Redesigning an antibody against a Sulfurospirillum thiamine-binding domain protein

A surface that mixes positive and negative charges is awkward to bind: a side chain that attracts one residue may repel its neighbor, and covering either means displacing water. Our target, a thiamine-binding protein domain-containing protein from Sulfurospirillum, poses this problem at a mostly helical site where lysines and glutamates lie among nonpolar residues.

Target sequence: MSVLMEFSMFPLEGEGSISADVARIVEMVHKSGYSYKLTPMSTVVETPTMSEALKLVEEAYALLEACGRVYACLKFDIRANREDGMHQKIESVQNKLDCLITI

Starting antibody Fv: VH: QVQLVQSGAEVKKPGSSVKVSCKASGYSFSTYAIHWVRQAPGQGLEWIGYIAVRSGNTEYNQKFKDKATITADESTNTAYMELSSLRSEDTAVYYCARGLLYFDYWGQGTLVTVSS VL: DIQMTQSPSTLSASVGDRVTITCSASSSVYDVHWYQQKPGKAPKLLIYTTSILQSGVPARFSGSGSGTEFTLTISSLQPDDFATYYCHQSYGSSDTFGQGTKVEVK

Modelled complex:
Amino acid sequence: MSVLMEFSMFPLEGEGSISADVARIVEMVHKSGYSYKLTPMSTVVETPTMSEALKLVEEAYALLEACGRVYACLKFDIRANREDGMHQKIESVQNKLDCLITI
Amino acid sequence: QVQLVQSGAEVKKPGSSVKVSCKASGYSFSTYAIHWVRQAPGQGLEWIGYIAVRSGNTEYNQKFKDKATITADESTNTAYMELSSLRSEDTAVYYCARGLLYFDYWGQGTLVTVSS
Amino acid sequence: DIQMTQSPSTLSASVGDRVTITCSASSSVYDVHWYQQKPGKAPKLLIYTTSILQSGVPARFSGSGSGTEFTLTISSLQPDDFATYYCHQSYGSSDTFGQGTKVEVK
């Protein structure tokens, strides 16, 4: 089982830097040991189960819990019998192209 | 109920090594990191390092990178810390703790006494 | 490494007192976490992310601060609150703790 989650979470209220809040969430994901990649718009994480992905979402919210209003976007691509979906999806697109893409 | 149970107290001679265990129960062991923290007699808390159980990745306080080795065995839900080349200054209580950025559950501590 | 300095190192107080403990970071951190430790026991998480009470922690505990200055406040000290308190930061490459503040009976 592979759960490929793309998520972003940030406060809509408060005086802090959104980049600082994102940095704390990414540090949490880093220490969790799950495969991840930071993109300009979101954080992509791969977990073996939906429960693990949702736990990371809960831990991310715990870091923003003092904020009055939090906005989050979550997207999932869930596939049985997939390993390393983080790279396979990019490689599949590259293999259909004659040019080297930027990743 | 989350629980971390550590191995018993150890008395060691200088120059030897010790391996402290930390058995986790009540949660999915791979979901969190296991951190190690020491406390010398009458002193404060000092962070040693962690293992991200999911990946096996470790990070160490620079002070301890040549002293401590942190491992985990997912089949037994147990993390370990081995301390090498023990000196009297390594006498402390060693705690394991569960967490990512903050430590919500702690083991009971393992006293390691190094007497010369 | 970011050094965390607590003030005071020791504080004598009576039941009912308002107690304030300060934690200063050597450079800016996003959050601090607070732990209580009683003699012979493991530390116990009280407050995470500067101001959020851990489940089961009495409402008389509170935390605040930002940047380099953070506080733990006990609004009305109870007998169970005589202990040593530690702040903790996890920003950057190494976690660090303050040196501790012992709250003892006056």

All structures here are computed, and every verdict on binding comes from a predicted interface score, not a measurement. Antibody residues are marked HC or LC, for heavy or light chain, and numbering is sequential along each chain. Each step mutates the parent sequence, the best design so far.

What does HC L100D do in CDR-H3? Predicted binding is reduced. The leucine lies against target M28, K31 and S32. Aspartate gives up M28 and forms a salt bridge with target K55, but sits close to the like charge of target E59. The HC T31 backbone gains a hydrogen bond to target K55, while HC Y32 loses its bonds to target K55 and E59. Repulsion and lost contacts probably outweigh the gains, and leucine stays.

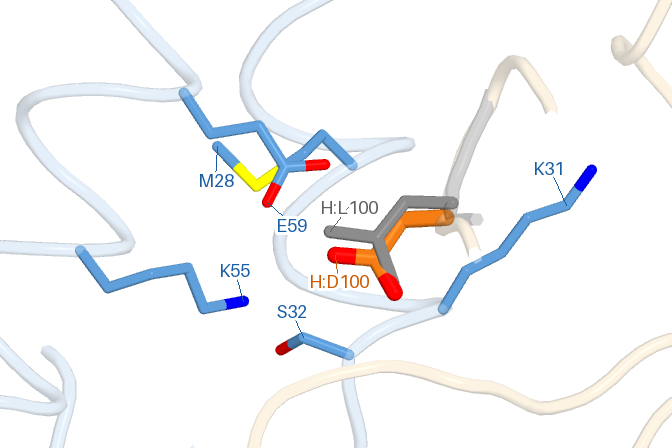
HC L100D with target M28, K31, S32, K55 and E59, showing the old side chain in gray, the new one in orange and target residues in blue. The close-ups each come from a single predicted structure, whose polar contacts are dashed; some don't hold up in repeat predictions, and the text doesn't count them.

How does the pair LC I52F and LC D95V fare? It is a far poorer predicted binder and is dropped. In the parent sequence, the CDR-L2 isoleucine rests on target E65 and A66, and the CDR-L3 aspartate forms a salt bridge with target K31. The variant cannot be placed reliably on the target, so its contacts are unknown. Added bulk, the missing charge or both could be responsible.

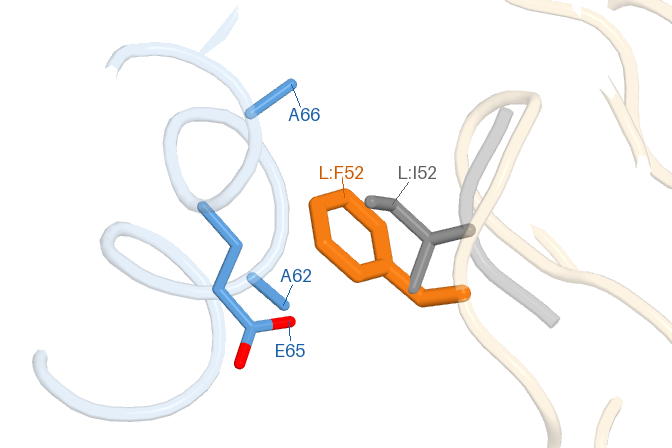
LC I52F beside target A62, E65 and A66.

Does HC Y32N in CDR-H1 make a difference? Predicted binding is essentially unchanged. Tyrosine lies against target K55 and E59 and hydrogen-bonds to both, whereas the shorter asparagine only grazes K55. HC R54 also loses contact with target G33. The tyrosine stays, though its bonds seem to be worth little, perhaps because water serves these charged partners about as well.

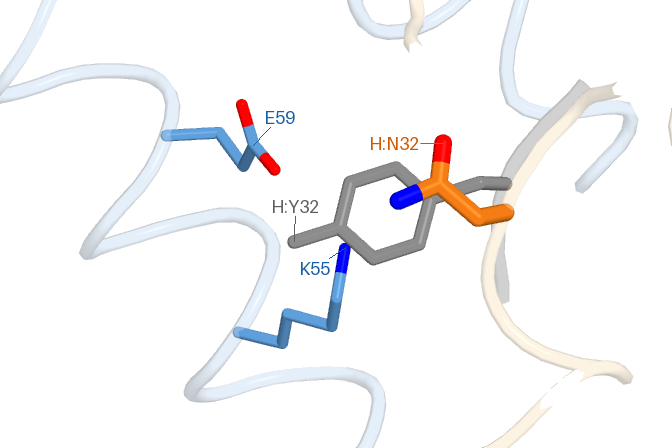
HC Y32N with target K55 and E59.

What about HC S55N in CDR-H2? This mutation is predicted to stabilize the complex and joins the parent sequence. Serine simply touches target G33, in a loop. Asparagine keeps that contact and adds a hydrogen bond to the glycine's backbone, plausibly because its amide reaches farther. Other gains may contribute: HC L101 meets target R24, and LC Y30 touches and hydrogen-bonds to target D21.

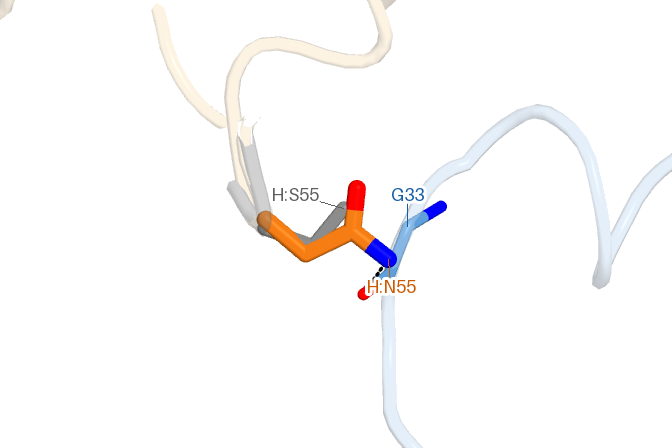
HC S55N next to target G33.

What happens when HC Y32N is combined with LC D31T? The pair is inferior by the score and is set aside. The asparagine holds no lasting contact with the target, although HC T31 now touches target E52. In CDR-L1, threonine replaces the aspartate's salt bridge to target R24 with a hydrogen bond. Since HC Y32N alone makes little difference in the earlier parent sequence, the lost charge pair is the likelier cause.

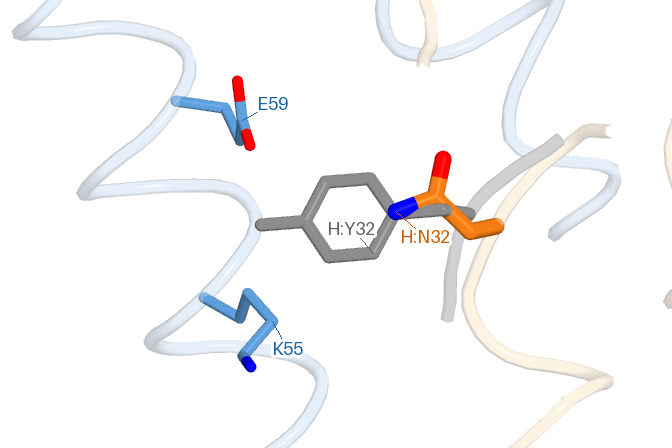
HC Y32N in the paired variant, with target K55 and E59.

How does the framework mutation LC Y48N turn out? It is predicted to destabilize the complex, so tyrosine remains. The tyrosine hydrogen-bonds to target E65, while asparagine appears too short to stay in touch with the target. LC Y30 also loses its hold on target D21, and the LC S90 backbone its hydrogen bond to target R24, suggesting that this framework residue helps seat the light chain.

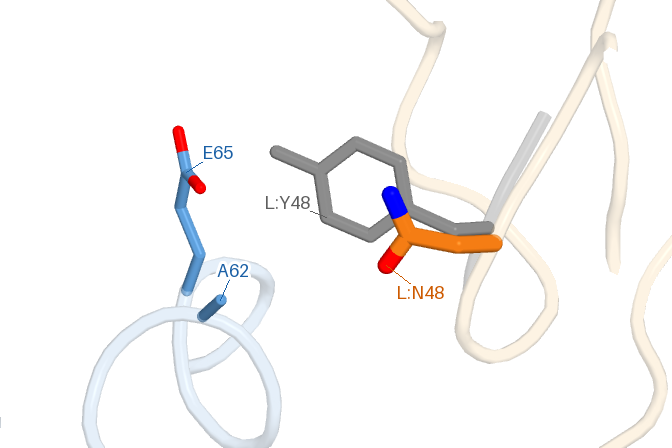
LC Y48N with target A62 and E65.

Does LC I52T shift the balance? Predicted binding stays about the same, and the parent sequence keeps isoleucine. The smaller, more polar threonine still meets target E65 but lets go of A66. Both side chains branch at the beta carbon, so threonine may preserve enough of the shape.

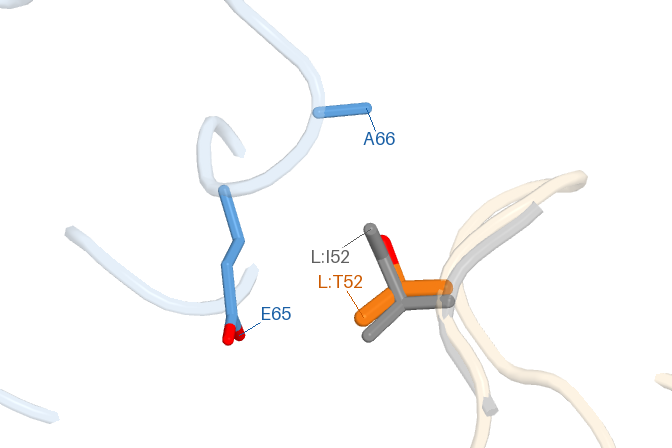
LC I52T alongside target E65 and A66.

What comes of adding a methyl group in CDR-L3 with LC G92A? The variant is about level by the score and is not carried forward. Glycine and alanine both merely brush target E27, so the methyl seems to find little to engage or obstruct.

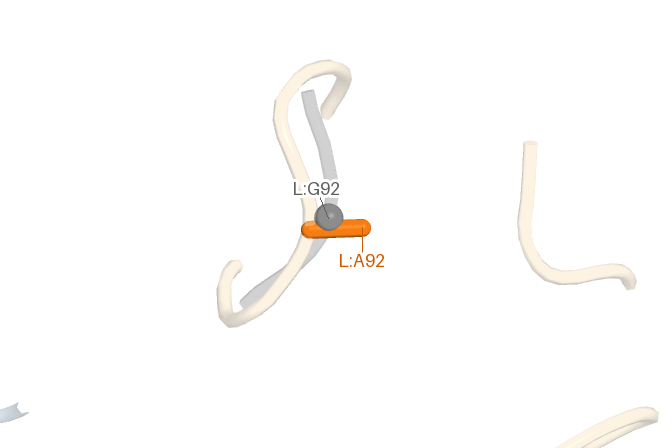
LC G92A, with no target residue close enough to be drawn.

How do HC L100M and LC Y91S work together? Predicted binding is improved, and both enter the parent sequence. Methionine keeps the leucine's contacts with target M28, K31 and S32 and, in this model, also reaches target E59. A long, flexible, uncharged side chain may suit a nonpolar patch bordered by charges. The CDR-L3 serine, like the tyrosine before it, only skims target R24 and E27. Neither mutation is tested alone, so the credit belongs to the pair.

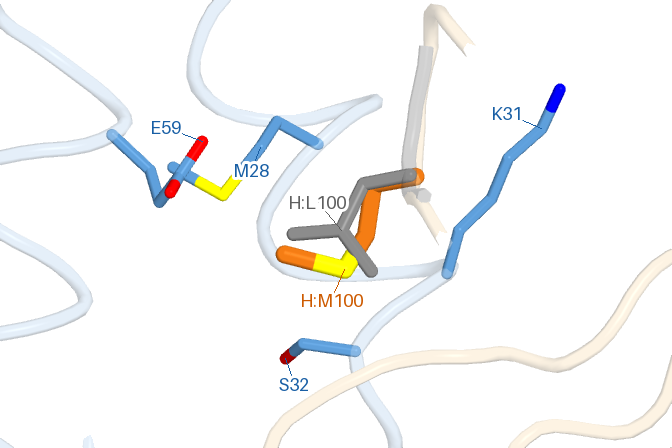
HC L100M with target M28, K31, S32 and E59.

What follows from HC Y50R with LC S91T? The result is a poorer predicted binder, and neither is kept. The CDR-H2 tyrosine lies against target K31, and arginine retains that contact while bringing a positive charge beside the lysine's. The threonine stays peripheral, near target E27. Hydrogen bonds from HC E59 to target H30 and from LC T49 to the target A62 backbone disappear. These losses and the repulsion plausibly outweigh new backbone hydrogen bonds from LC S90 and LC G92 to target K31, and added contact between LC D31 and target R24.

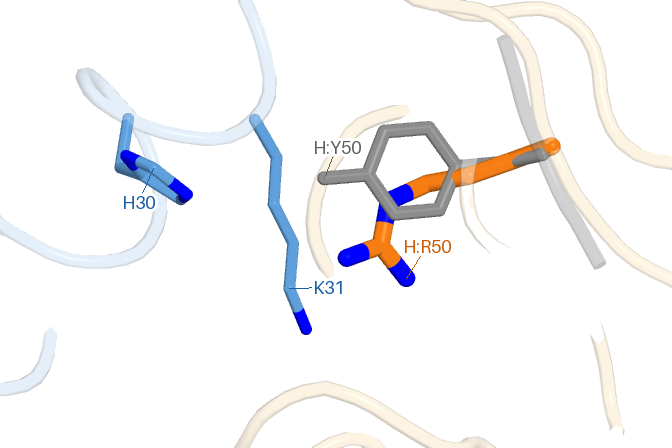
HC Y50R beside target H30 and K31.

What does an aromatic ring do in CDR-H1, with HC T31F? This variant is superior by the score and becomes the parent sequence. Threonine hardly reaches target Y34 and E52, whereas phenylalanine settles against both and extends to target K55, L56 and E59. The ring probably helps by covering the tyrosine, the leucine and the hydrocarbon stems of the charged residues without adding a charge of its own.

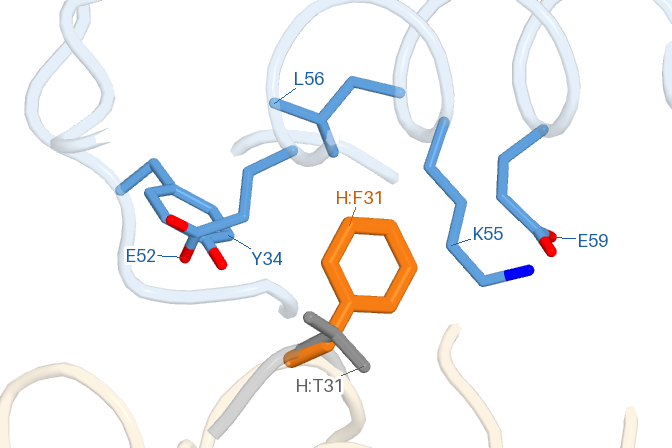
HC T31F with target Y34, E52, K55, L56 and E59.

And HC L101D, back in CDR-H3? Predicted binding is reduced, so leucine stays. It spans target E27, M28, K31 and L63, while aspartate keeps L63 and forms a salt bridge with K31. Meanwhile LC D95 loses its own bridge to that lysine, and HC F31 parts from target E52. The step seems to trade one salt bridge for another while sacrificing nonpolar contact.

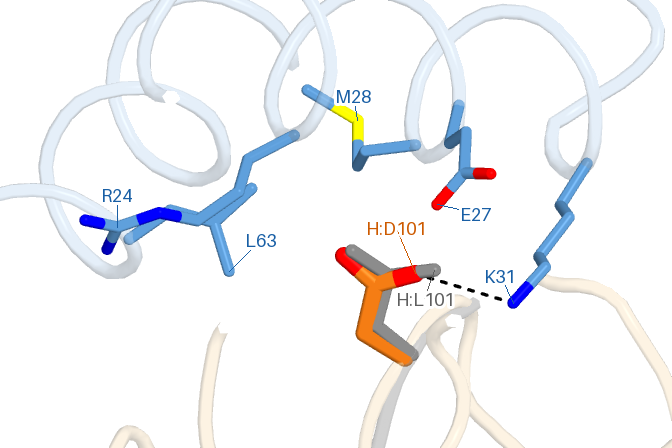
HC L101D among target R24, E27, M28, K31 and L63.

Where does HC Y32E lead? It is predicted to destabilize the complex and is discarded. Tyrosine rests against target K55 and E59, hydrogen-bonding to the latter, whereas glutamate puts a negative charge near that same E59. LC Y48 also loses contact with target A62, though LC Y30 regains target D21. Because neutral asparagine is tolerated here in an earlier step, repulsion is a better explanation than the missing ring.

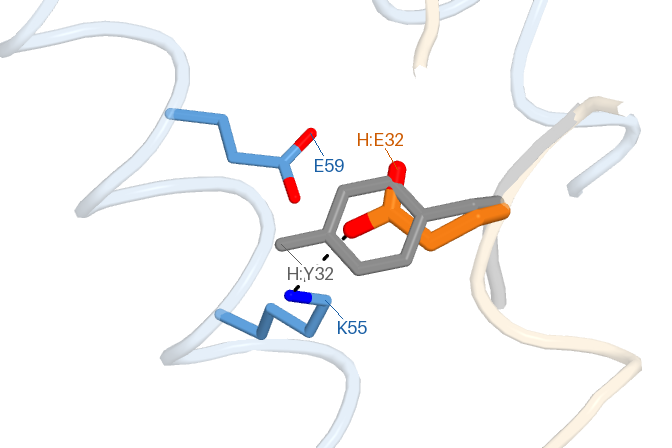
HC Y32E with target K55 and E59.

What is the effect of HC A33F together with HC M100P? Predicted binding is greatly reduced, and the parent sequence stands. The CDR-H1 alanine sits at the fringe of target K31, and the methionine covers target M28, K31 and S32. No trustworthy arrangement of the variant complex emerges. Phenylalanine might crowd the interface and proline might distort CDR-H3, but their effects cannot be separated.

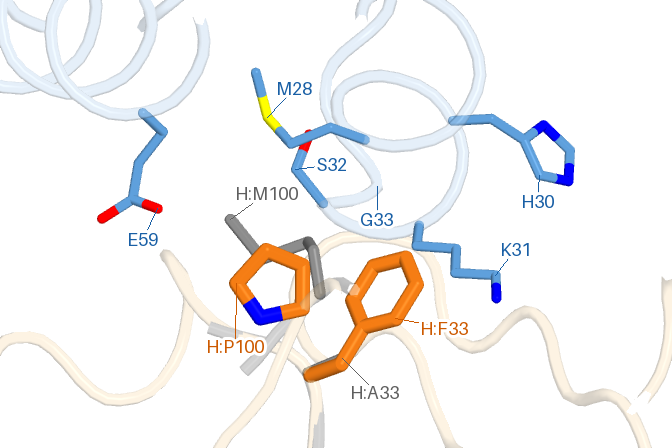
HC M100P and HC A33F laid onto the pose of the parent sequence, with target M28, H30, K31, S32, G33 and E59.

Does LC Y30V matter in CDR-L1? Predicted binding is about unchanged, and tyrosine is retained. Its ring lies across target A20, A23 and R24, while valine reaches only R24. The contacts with the alanines apparently add little.

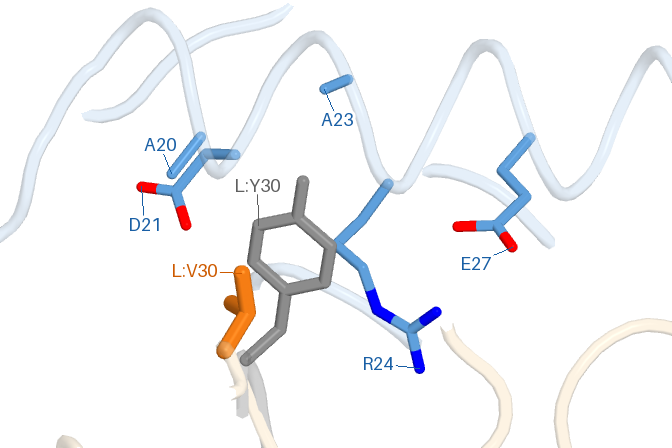
LC Y30V with target A20, D21, A23, R24 and E27.

The best design carries HC T31F, HC S55N, HC L100M and LC Y91S. It is a far better predicted binder than the starting antibody, and its interface is modelled with confidence.

Final sequence: VH: QVQLVQSGAEVKKPGSSVKVSCKASGYSFSFYAIHWVRQAPGQGLEWIGYIAVRNGNTEYNQKFKDKATITADESTNTAYMELSSLRSEDTAVYYCARGMLYFDYWGQGTLVTVSS VL: DIQMTQSPSTLSASVGDRVTITCSASSSVYDVHWYQQKPGKAPKLLIYTTSILQSGVPARFSGSGSGTEFTLTISSLQPDDFATYYCHQSSGSSDTFGQGTKVEVK

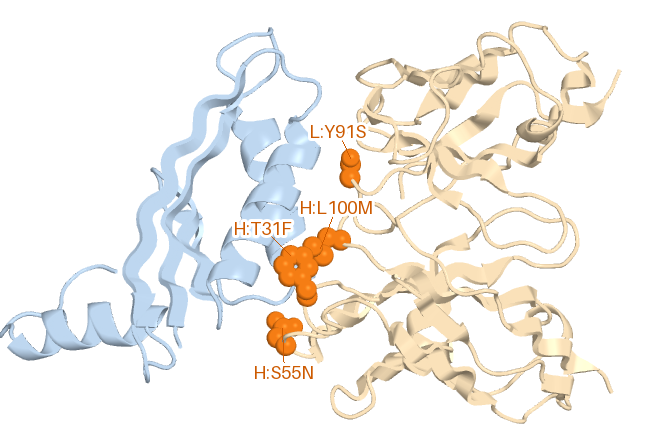
The whole final complex, with the target pale blue, the antibody pale orange and side chains that differ from the start as orange spheres.

Against this target, the predictions favor a nonpolar center: methionine at HC 100 (tested only alongside LC Y91S) and leucine at HC 101 over target M28 and K31, with phenylalanine at HC 31 against target Y34 and L56. Around it they favor well-placed polar partners, namely HC N55 for the target G33 backbone, LC Y48 for target E65 and probably LC D31 for target R24. HC Y50 and LC D95 both meet target K31 and look worth keeping, although that evidence comes from paired mutations.

There is more latitude at LC 30, LC 52 and LC 92, which tolerate valine, threonine and alanine respectively, and at HC 32, which tolerates asparagine. The predictions disfavor acids at HC 32, HC 100 and HC 101 and, less certainly, arginine at HC 50, proline at HC 100 and bulky rings at HC 33 or LC 52. On this mixed surface, they reward uncharged side chains that extend contact more than new charges that bring repulsion or displace an existing salt bridge.